# Antibody mutations against a ThiS family protein

The target was a ThiS family protein from Clostridia, possibly one domain of a longer chain. Proteins of this family are best known as small sulfur carriers in thiamine biosynthesis.

Target sequence: MNITVQLYPPLKFPDGAEYHQLEVKEGLSIGDLLKRLEAEGAFGDYSYQAVFAMVENDVAINDYILKAGQTVKILLRPAGG

The binder was an antibody Fv, one VH and one VL domain, numbered sequentially along each chain.

Starting design: VH: EVQLVESGGGLVQPKGSLKLSCAASGFTFSDYPMNWVRQAPGKGLEWVARIVPDGDSYVTYYADSVKDRFTISRDDSQSMLYLQMNNLKTEDTAMYYCVRGKFKYWGQGTSVTVSS VL: DIQMTQSPASLSASVGETVTITCRASGNIKGYLAWFQQKQGKSPQLLVYNAKTLEDGVPSRFSGSGSGTQYSLKINSLQPEDFGSYYCQHSGGEEMTFGGGTKLEIK

Predicted starting complex, target first:
Amino acid sequence: MNITVQLYPPLKFPDGAEYHQLEVKEGLSIGDLLKRLEAEGAFGDYSYQAVFAMVENDVAINDYILKAGQTVKILLRPAGG
Amino acid sequence: EVQLVESGGGLVQPKGSLKLSCAASGFTFSDYPMNWVRQAPGKGLEWVARIVPDGDSYVTYYADSVKDRFTISRDDSQSMLYLQMNNLKTEDTAMYYCVRGKFKYWGQGTSVTVSS
Amino acid sequence: DIQMTQSPASLSASVGETVTITCRASGNIKGYLAWFQQKQGKSPQLLVYNAKTLEDGVPSRFSGSGSGTQYSLKINSLQPEDFGSYYCQHSGGEEMTFGGGTKLEIK
């Protein structure tokens, strides 16, 4: 299935794009996605625990199971919080 | 400002042990993977180990050359990174650098000499 | 398990010349590549990350390029302060491997 990953600034992909489409297996969780993206290097200096995900304008917990065609917005957690 | 300050280097005999420390400041330490990188005299850079925060635990990675002899660890409450080096060999002689995440910030290094 | 092959191992050039250093990855690293400069007796300094993005404060005569398995660092109009060693690094994945280095000597 295909999903869209949107990195919110200052996060970005190496090609400078804010959005990438990814082909992923059905049943992929938000937590699995974040670990995959960190391992690929998408979060720069940050570990995946420094970010959070939103799906359909709601914060998605790590156990949330993604559906085809969804957009996952990934943001840094607020500093000092 | 981001600062990384290594310590604990020195002269040690083969098969000996040494523990390196790195004091971090100027950033939220627990948000970042941390690395050790070494450089033998007159040689290139060699990545040694990385430690990534994972909830209340950590994921660690090692270069094959140090696997099972070195242990990377961290204390996020004190903003400290460590490298426990056991069963040292002469080829472990190097400058050891503490490095944040994707390698923008490097410490000054601490020198380790393994010699009979 | 990505291996980085950097060339040339050494290079001599005159002030004002343009040089190119190359780095080849044993597999597709998707642009997750960094370039470092190291002056003798100093810690390495990041020049380029994500293959093409200049670190803040790096002169615009430096540029990174490439994709997939082939990457390059170009230095236009060499200055005396540019001599030293240069390293590429795969900055993604589980192991953060460096290239063998290039020693740049000014004639």

The site combined helical target residues, among them Glu38, Ala39 and Tyr48, with loops around Pro14 and from Gly41 to Ser47. In the starting model, VH Asp31 made backbone hydrogen bonds to target Ser47, while VH Tyr32 and Pro33 packed nearby. VH Arg100 and Lys102 met target Asp45. On the other side, VL Tyr32 lay across Pro14, Glu40, Gly41 and Ala42, and the backbone of VL Gly93 hydrogen-bonded with that of Ala39.

No antibody described here was made or tested: the structures and the binding effects are all computed. Each round was compared with the baseline, the best design up to that point.

## Round 1: VH Pro53Thr, VH Lys102Arg, VL Glu94Leu

These mutations fell in CDR-H2, CDR-H3 and CDR-L3. The variant was expected to be a stronger binder, and it became the baseline. VH Lys102 had packed on target Gly44 and Asp45. Arg102 kept that packing and its backbone hydrogen bond to Asp45, and its side chain added a salt bridge and a backbone-directed hydrogen bond to Glu38. Opposite charge probably helped there. Thr53 still only grazed Tyr48 and Gln49, and VL Leu94 gained a light touch on Ala39. The three shares of the gain could not be separated.

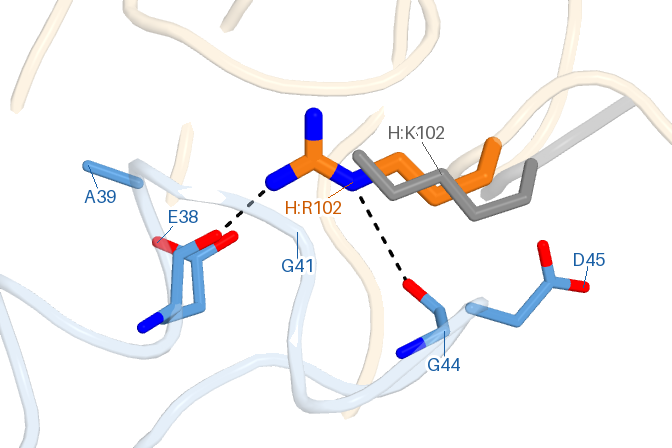
VH Lys102Arg near target Glu38, Ala39, Gly41, Gly44 and Asp45, with the old side chain in gray, the new one in orange and target residues in blue. Each close-up shows one of several predicted models, with close polar atoms joined by dashes; the discussion ignores those that don't recur across predictions.

## Round 2: VH Tyr32Phe, VH Val52Thr, VH Gly55Tyr

One mutation was in CDR-H1 and two were in CDR-H2. Together they were expected to make a far weaker binder, so the baseline stayed. Tyr32 had packed on target Asp45 and Tyr46, and Val52 on Tyr48, while Gly55 made slight contact with Gln49. The variant's placement on the target was too uncertain to read new contacts. Tyrosine's bulk in place of glycine may have been hard to fit, but the round did not isolate it.

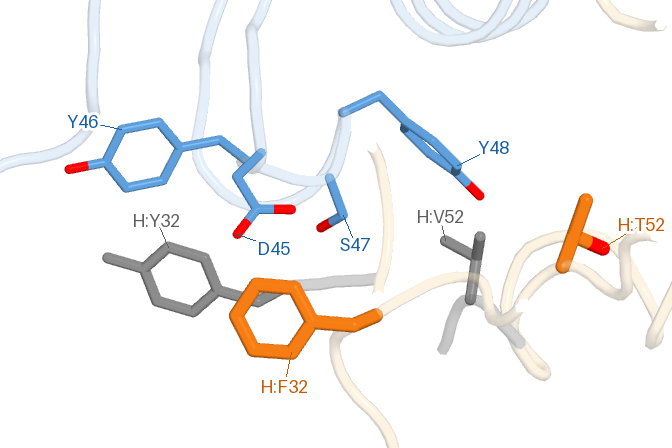
VH Tyr32Phe and Val52Thr near target Asp45, Tyr46, Ser47 and Tyr48.

## Round 3: VH Asp31Tyr, VH Tyr32Ile, VL Tyr32His

Two neighbors in CDR-H1 changed along with a CDR-L1 tyrosine. A far weaker binder was expected, and the baseline was kept. VH Asp31 had held target Ser47 through its backbone and packed on Ala50; the two tyrosines had covered separate parts of the site. No dependable arrangement replaced these contacts. Both tyrosine replacements offered less aromatic surface, which may have contributed.

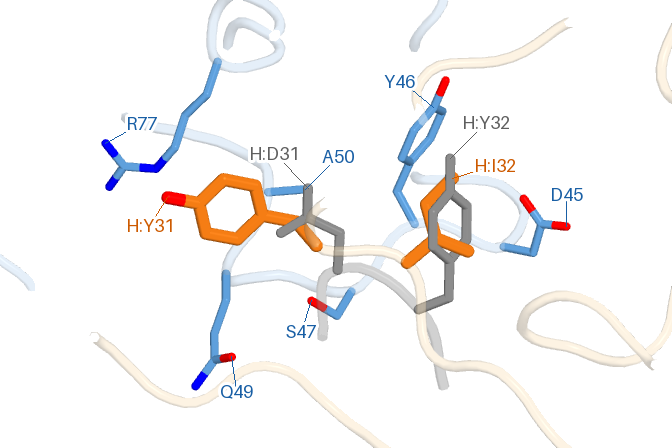
VH Asp31Tyr and Tyr32Ile near target Asp45, Tyr46, Ser47, Gln49, Ala50 and Arg77.

## Round 4: VH Thr53Pro, VL Gly92Thr, VL Gly93Leu

This round restored the original VH proline and filled two adjacent glycines in CDR-L3. The result was expected to be a much weaker binder and was not carried forward. VL Gly93 had paired backbone to backbone with target Ala39, and Gly92 had lain lightly against Ala39, Glu40 and Gly41. The model did not settle on a new interface. Added side-chain bulk at the glycines is a plausible cause, though the proline changed too.

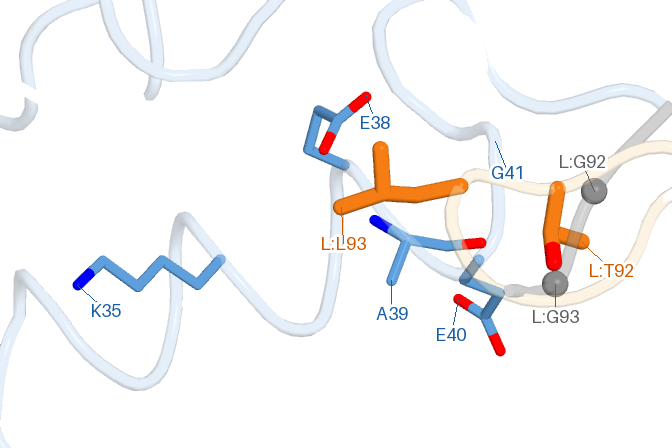
VL Gly93Leu and Gly92Thr, laid onto the earlier design's pose, near target Lys35, Glu38, Ala39, Glu40 and Gly41.

## Round 5: VH Asp31Leu, VH Tyr32Leu, VL Gly93Arg

The same CDR-H1 pair became leucines, and the CDR-L3 glycine became arginine. Compared with the baseline, which stood, this was expected to be a far weaker binder. At stake were Asp31's contacts with target Ser47 and Ala50, Tyr32's packing on Asp45 and Tyr46, and Gly93's bond with Ala39. None could be traced reliably in the variant. Leucine has neither aspartate's charge nor tyrosine's ring, a possible part of the loss.

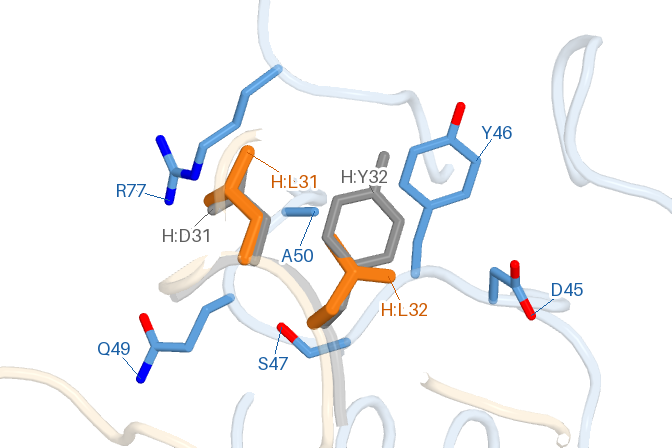
VH Asp31Leu and Tyr32Leu near target Asp45, Tyr46, Ser47, Gln49, Ala50 and Arg77.

## Round 6: VH Phe103Tyr

This single mutation, in CDR-H3, was expected to give a stronger binder and became the baseline. Phe103 had made only slight contact with target Asp45. Tyr103 packed on it and formed a backbone hydrogen bond to it, while VH Arg102 shifted its packing from Gly44 to Gly41. Tyrosine's added polarity may have suited the acidic Asp45 better, and here the gain belonged to one mutation.

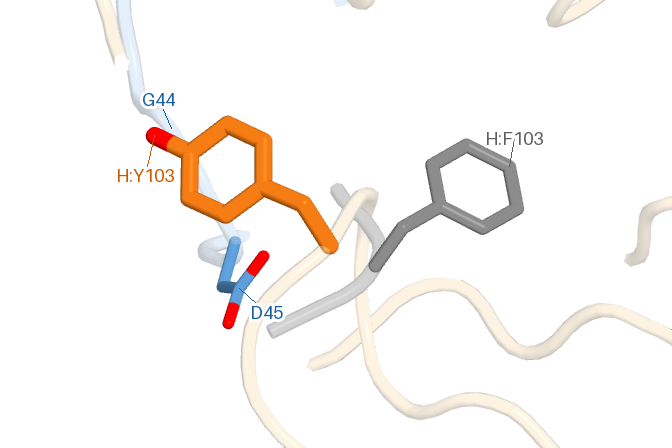
VH Phe103Tyr near target Gly44 and Asp45.

## Round 7: VH Gly101Lys, VL Thr53Trp, VL Gly93Lys

These mutations placed larger side chains in CDR-H3, CDR-L2 and CDR-L3. The variant was expected to be a far weaker binder, leaving the baseline in place. VH Gly101 had skimmed target Asp45, VL Thr53 had packed on Lys12, and VL Gly93 had bonded with Ala39. The new complex had no clear predicted placement. Bulk was the common change, so crowding is a reasonable suspicion, with no single culprit identified.

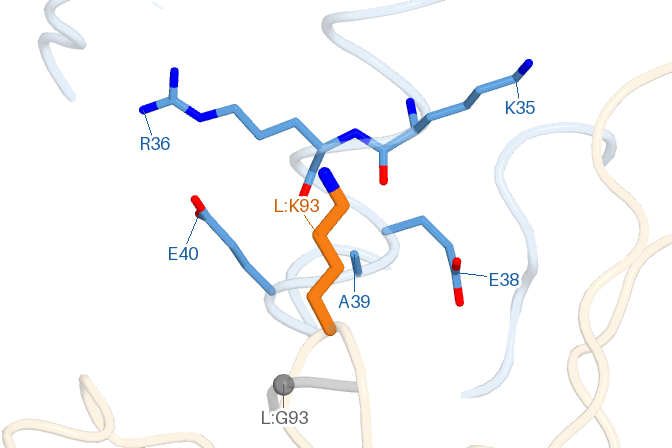
VL Gly93Lys, laid onto the earlier design's pose, near target Lys35, Arg36, Glu38, Ala39 and Glu40.

## Round 8: VH Val52Arg, VH Gly101Tyr, VH Tyr103Phe

Here CDR-H2 gained a charge, and CDR-H3 gained one tyrosine while losing another. This too was expected to be a far weaker binder, and the baseline held. Val52 had packed on target Tyr48, and Tyr103 had packed on and hydrogen-bonded to Asp45 through its backbone. Neither contact could be followed with confidence. Arginine may have been a poor substitute for a small, greasy valine, but the other changes cloud that reading.

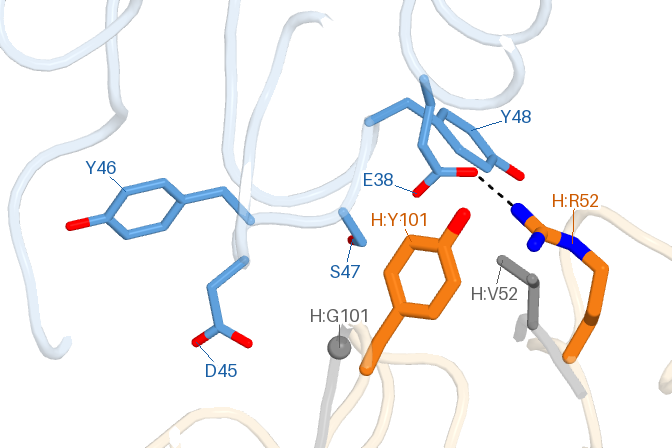
VH Val52Arg and Gly101Tyr near target Glu38, Asp45, Tyr46, Ser47 and Tyr48.

## Round 9: VH Lys104Gly, VL Glu55Lys, VL Met96Leu

The changes lay in CDR-H3, CDR-L2 and CDR-L3. The variant was expected to be a stronger binder and was adopted as the baseline. VH Gly104 made a backbone hydrogen bond to target Asp45, where Lys104 had only brushed it; VH Arg100 lost its salt bridge with the same residue. Glycine's small size may have allowed the closer approach. The VL positions had no steady target contact before or after, so their contribution remained unclear.

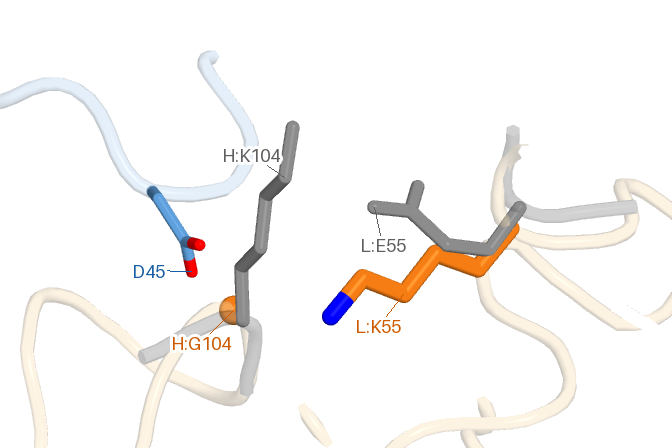
VH Lys104Gly and VL Glu55Lys, with target Asp45 drawn.

## Round 10: VH Tyr105Leu, VL Thr53Asp, VL Ser91Arg

This round touched CDR-H3, CDR-L2 and CDR-L3. It was expected to yield a weaker binder, and the baseline did not change. VL Asp53 exchanged threonine's hydrogen bond and packing on target Lys12 for a salt bridge. VL Arg91 packed on Gly44, and VH Arg100 regained Asp45. Against that, VH Pro33 lost its packing on Tyr46, and Tyr103 its packing on Gly44 and Asp45. The added charge pairing apparently did not repay the lost packing.

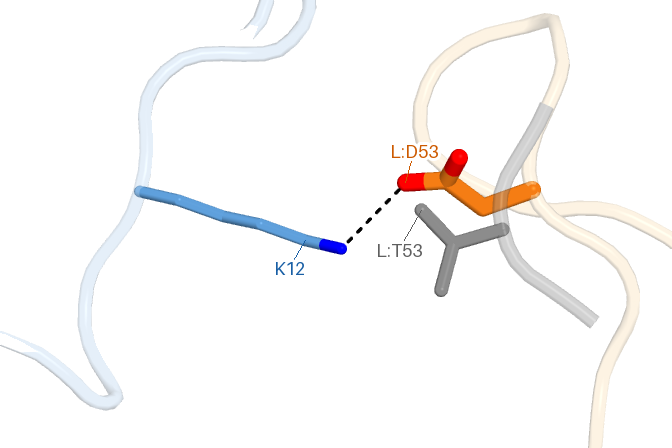
VL Thr53Asp near target Lys12.

## Round 11: VH Thr53Ser, VH Gly104Lys, VL Leu96Met

Two of these mutations reversed changes from Round 9, and the third trimmed a CDR-H2 side chain. A weaker binder was expected, and the baseline was retained. Yet VH Ser53 and Gly55 gained backbone hydrogen bonds to target Gln49, Lys104 kept the one to Asp45, and Arg100 recovered its salt bridge. The only listed loss was VL Tyr32's packing on Glu40. The contacts do not explain the result.

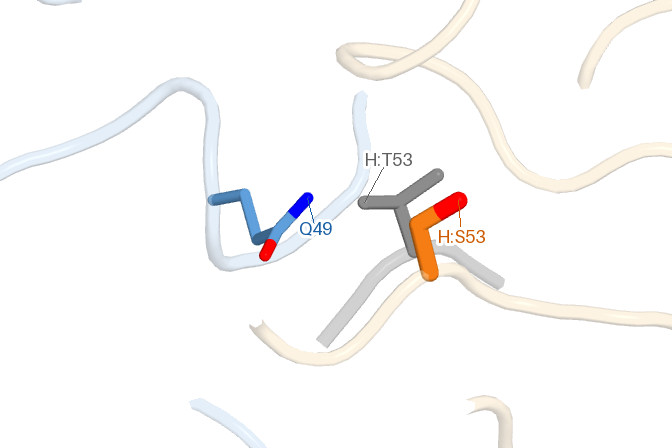
VH Thr53Ser near target Gln49.

## Round 12: VH Tyr103Met, VL Tyr32Trp, VL Gly93Pro

Two tyrosines and the CDR-L3 glycine were replaced together. The combination was expected to be a far weaker binder, so it was set aside. VH Tyr103 had packed on target Gly44 and Asp45, VL Tyr32 had covered the Pro14 and Glu40 to Ala42 surface, and VL Gly93 had paired with Ala39. No reliable successor to these contacts emerged. Tryptophan's larger size may have upset a surface already filled by tyrosine.

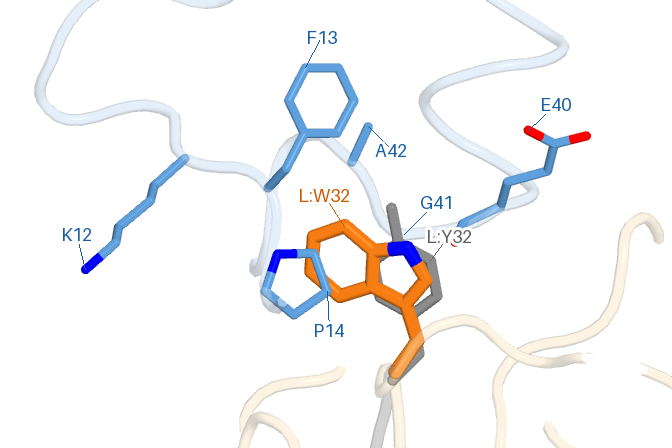
VL Tyr32Trp near target Lys12, Phe13, Pro14, Glu40, Gly41 and Ala42.

## Round 13: VH Tyr32Arg, VH Tyr103Ile, VL Ser91Asn

The mutations spanned CDR-H1, CDR-H3 and CDR-L3. The variant was expected to be a far weaker binder, and the baseline remained. VH Arg32 packed on and hydrogen-bonded to target Tyr46 but no longer packed on Asp45. Ile103 kept its backbone hydrogen bond to Asp45 but lost its packing there and on Gly44. VL Asn91 still made light contact with Gly41, while VL Thr53 let go of Lys12. Loss of two aromatic side chains probably mattered.

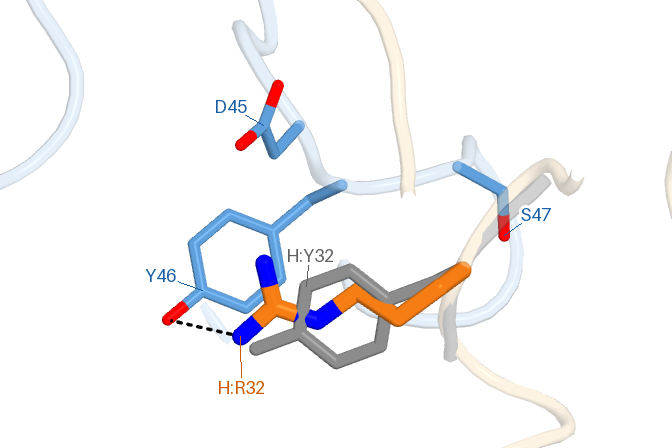
VH Tyr32Arg near target Asp45, Tyr46 and Ser47.

## Round 14: VL Ser91Arg

This CDR-L3 mutation was now alone, and on its own it was expected to produce a far weaker binder. The baseline was unchanged. Arg91 made slight contact with target Ala39, Gly41 and Gly44, where Ser91 had touched only Gly41. VH Arg100 regained its salt bridge with Asp45, but VH Pro33 lost Tyr46 and VL Thr53 lost Lys12. The larger side chain may have disturbed its surroundings, although the mixed contacts do not fully account for so large a drop.

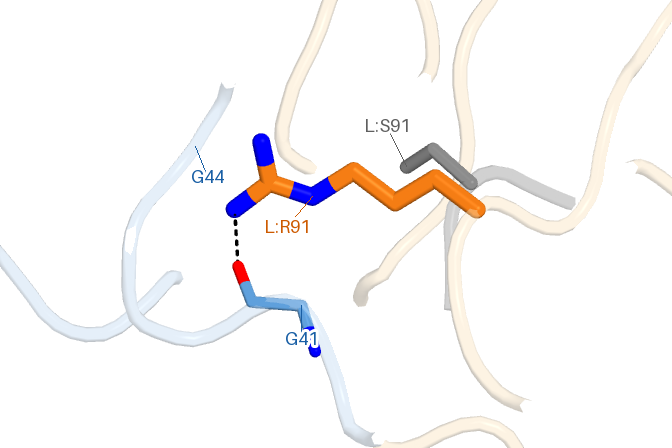
VL Ser91Arg near target Gly41 and Gly44.

## Round 15: VH Ser30Phe

This lone mutation sat at the edge of CDR-H1. It was expected to bind about as well as the baseline, which was therefore kept. Ser30 had grazed target Ser47 and Gln49; Phe30 packed on Gln49, while VL Thr53 lost its packing on Lys12. The extra surface may simply have been offset by that loss.

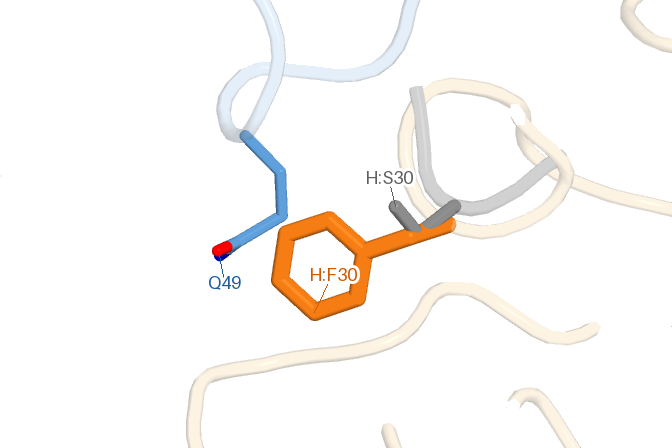
VH Ser30Phe near target Gln49.

## Round 16: VH Tyr103Asn, VL Tyr32Glu, VL Gly93Gln

Three contact positions, in CDR-H3, CDR-L1 and CDR-L3, changed at once. The outcome was expected to be a far weaker binder, and the baseline stood. The tyrosines' packing and Gly93's backbone bond with target Ala39 had no dependable replacement in the model. VL Glu32 would have brought negative charge toward a surface containing Glu40, a likely mismatch, though not one tested alone.

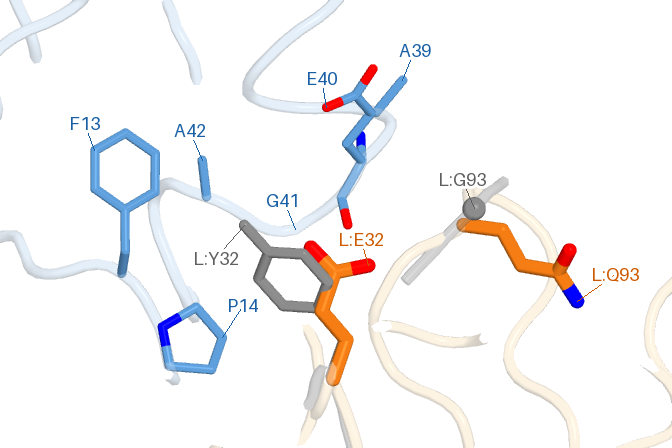
VL Tyr32Glu and Gly93Gln, laid onto the earlier design's pose, near target Phe13, Pro14, Ala39, Glu40, Gly41 and Ala42.

## The final design

The best design was the Round 9 variant, which combined the mutations of Rounds 1, 6 and 9. It was expected to be a far stronger binder than the starting antibody, with moderate confidence in the modelled interface.

Final design: VH: EVQLVESGGGLVQPKGSLKLSCAASGFTFSDYPMNWVRQAPGKGLEWVARIVTDGDSYVTYYADSVKDRFTISRDDSQSMLYLQMNNLKTEDTAMYYCVRGRYGYWGQGTSVTVSS VL: DIQMTQSPASLSASVGETVTITCRASGNIKGYLAWFQQKQGKSPQLLVYNAKTLKDGVPSRFSGSGSGTQYSLKINSLQPEDFGSYYCQHSGGLELTFGGGTKLEIK

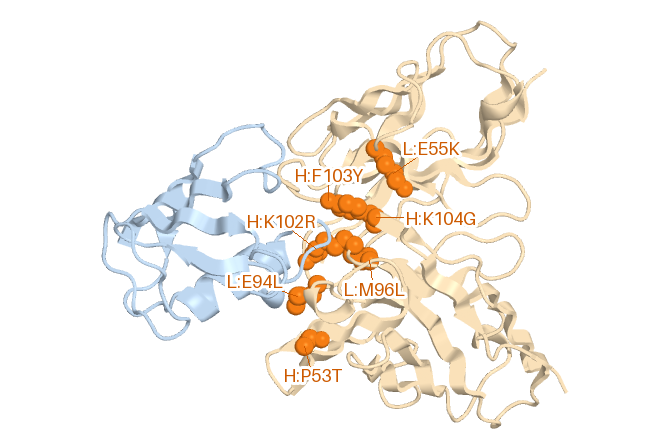
The whole final complex, with the target in pale blue, the binder in pale orange and the side chains that differ from the start as orange spheres.

## What this target wants from a binder

The predictions favor a CDR-H3 that meets the acidic Glu38 and Asp45 with positive charge and close backbone contact. Arginine at VH 102 suits Glu38, and tyrosine at VH 103 has the clearest support, since Phe103Tyr helped alone. Glycine at VH 104 appeared in a favorable combination, but its own share is unknown.

They also favor keeping the aromatic side chains of VH Tyr32 and VL Tyr32, the first against target Asp45 and Tyr46, the second across Pro14 and Glu40 to Ala42. Every replacement tried at either position came in a far weaker variant, always with other mutations. The same caution applies to VH Asp31, beside Ser47 and Ala50, and to VH Val52, whose small greasy side chain packs on Tyr48.

VL position 93 is best left as glycine, close to Ala39: leucine, arginine, lysine, proline and glutamine all appeared in far weaker combinations. Arginine at VL 91 is the clearest change to avoid, because it was predicted to be harmful alone. At VL 53, threonine's contact with Lys12 looks worth keeping, though neither alternative was isolated. VH Ser30 seems more tolerant, with phenylalanine bringing no predicted gain. Overall, the predictions favor matched charge near Glu38, tyrosines on the packed surfaces and little bulk beside Ala39.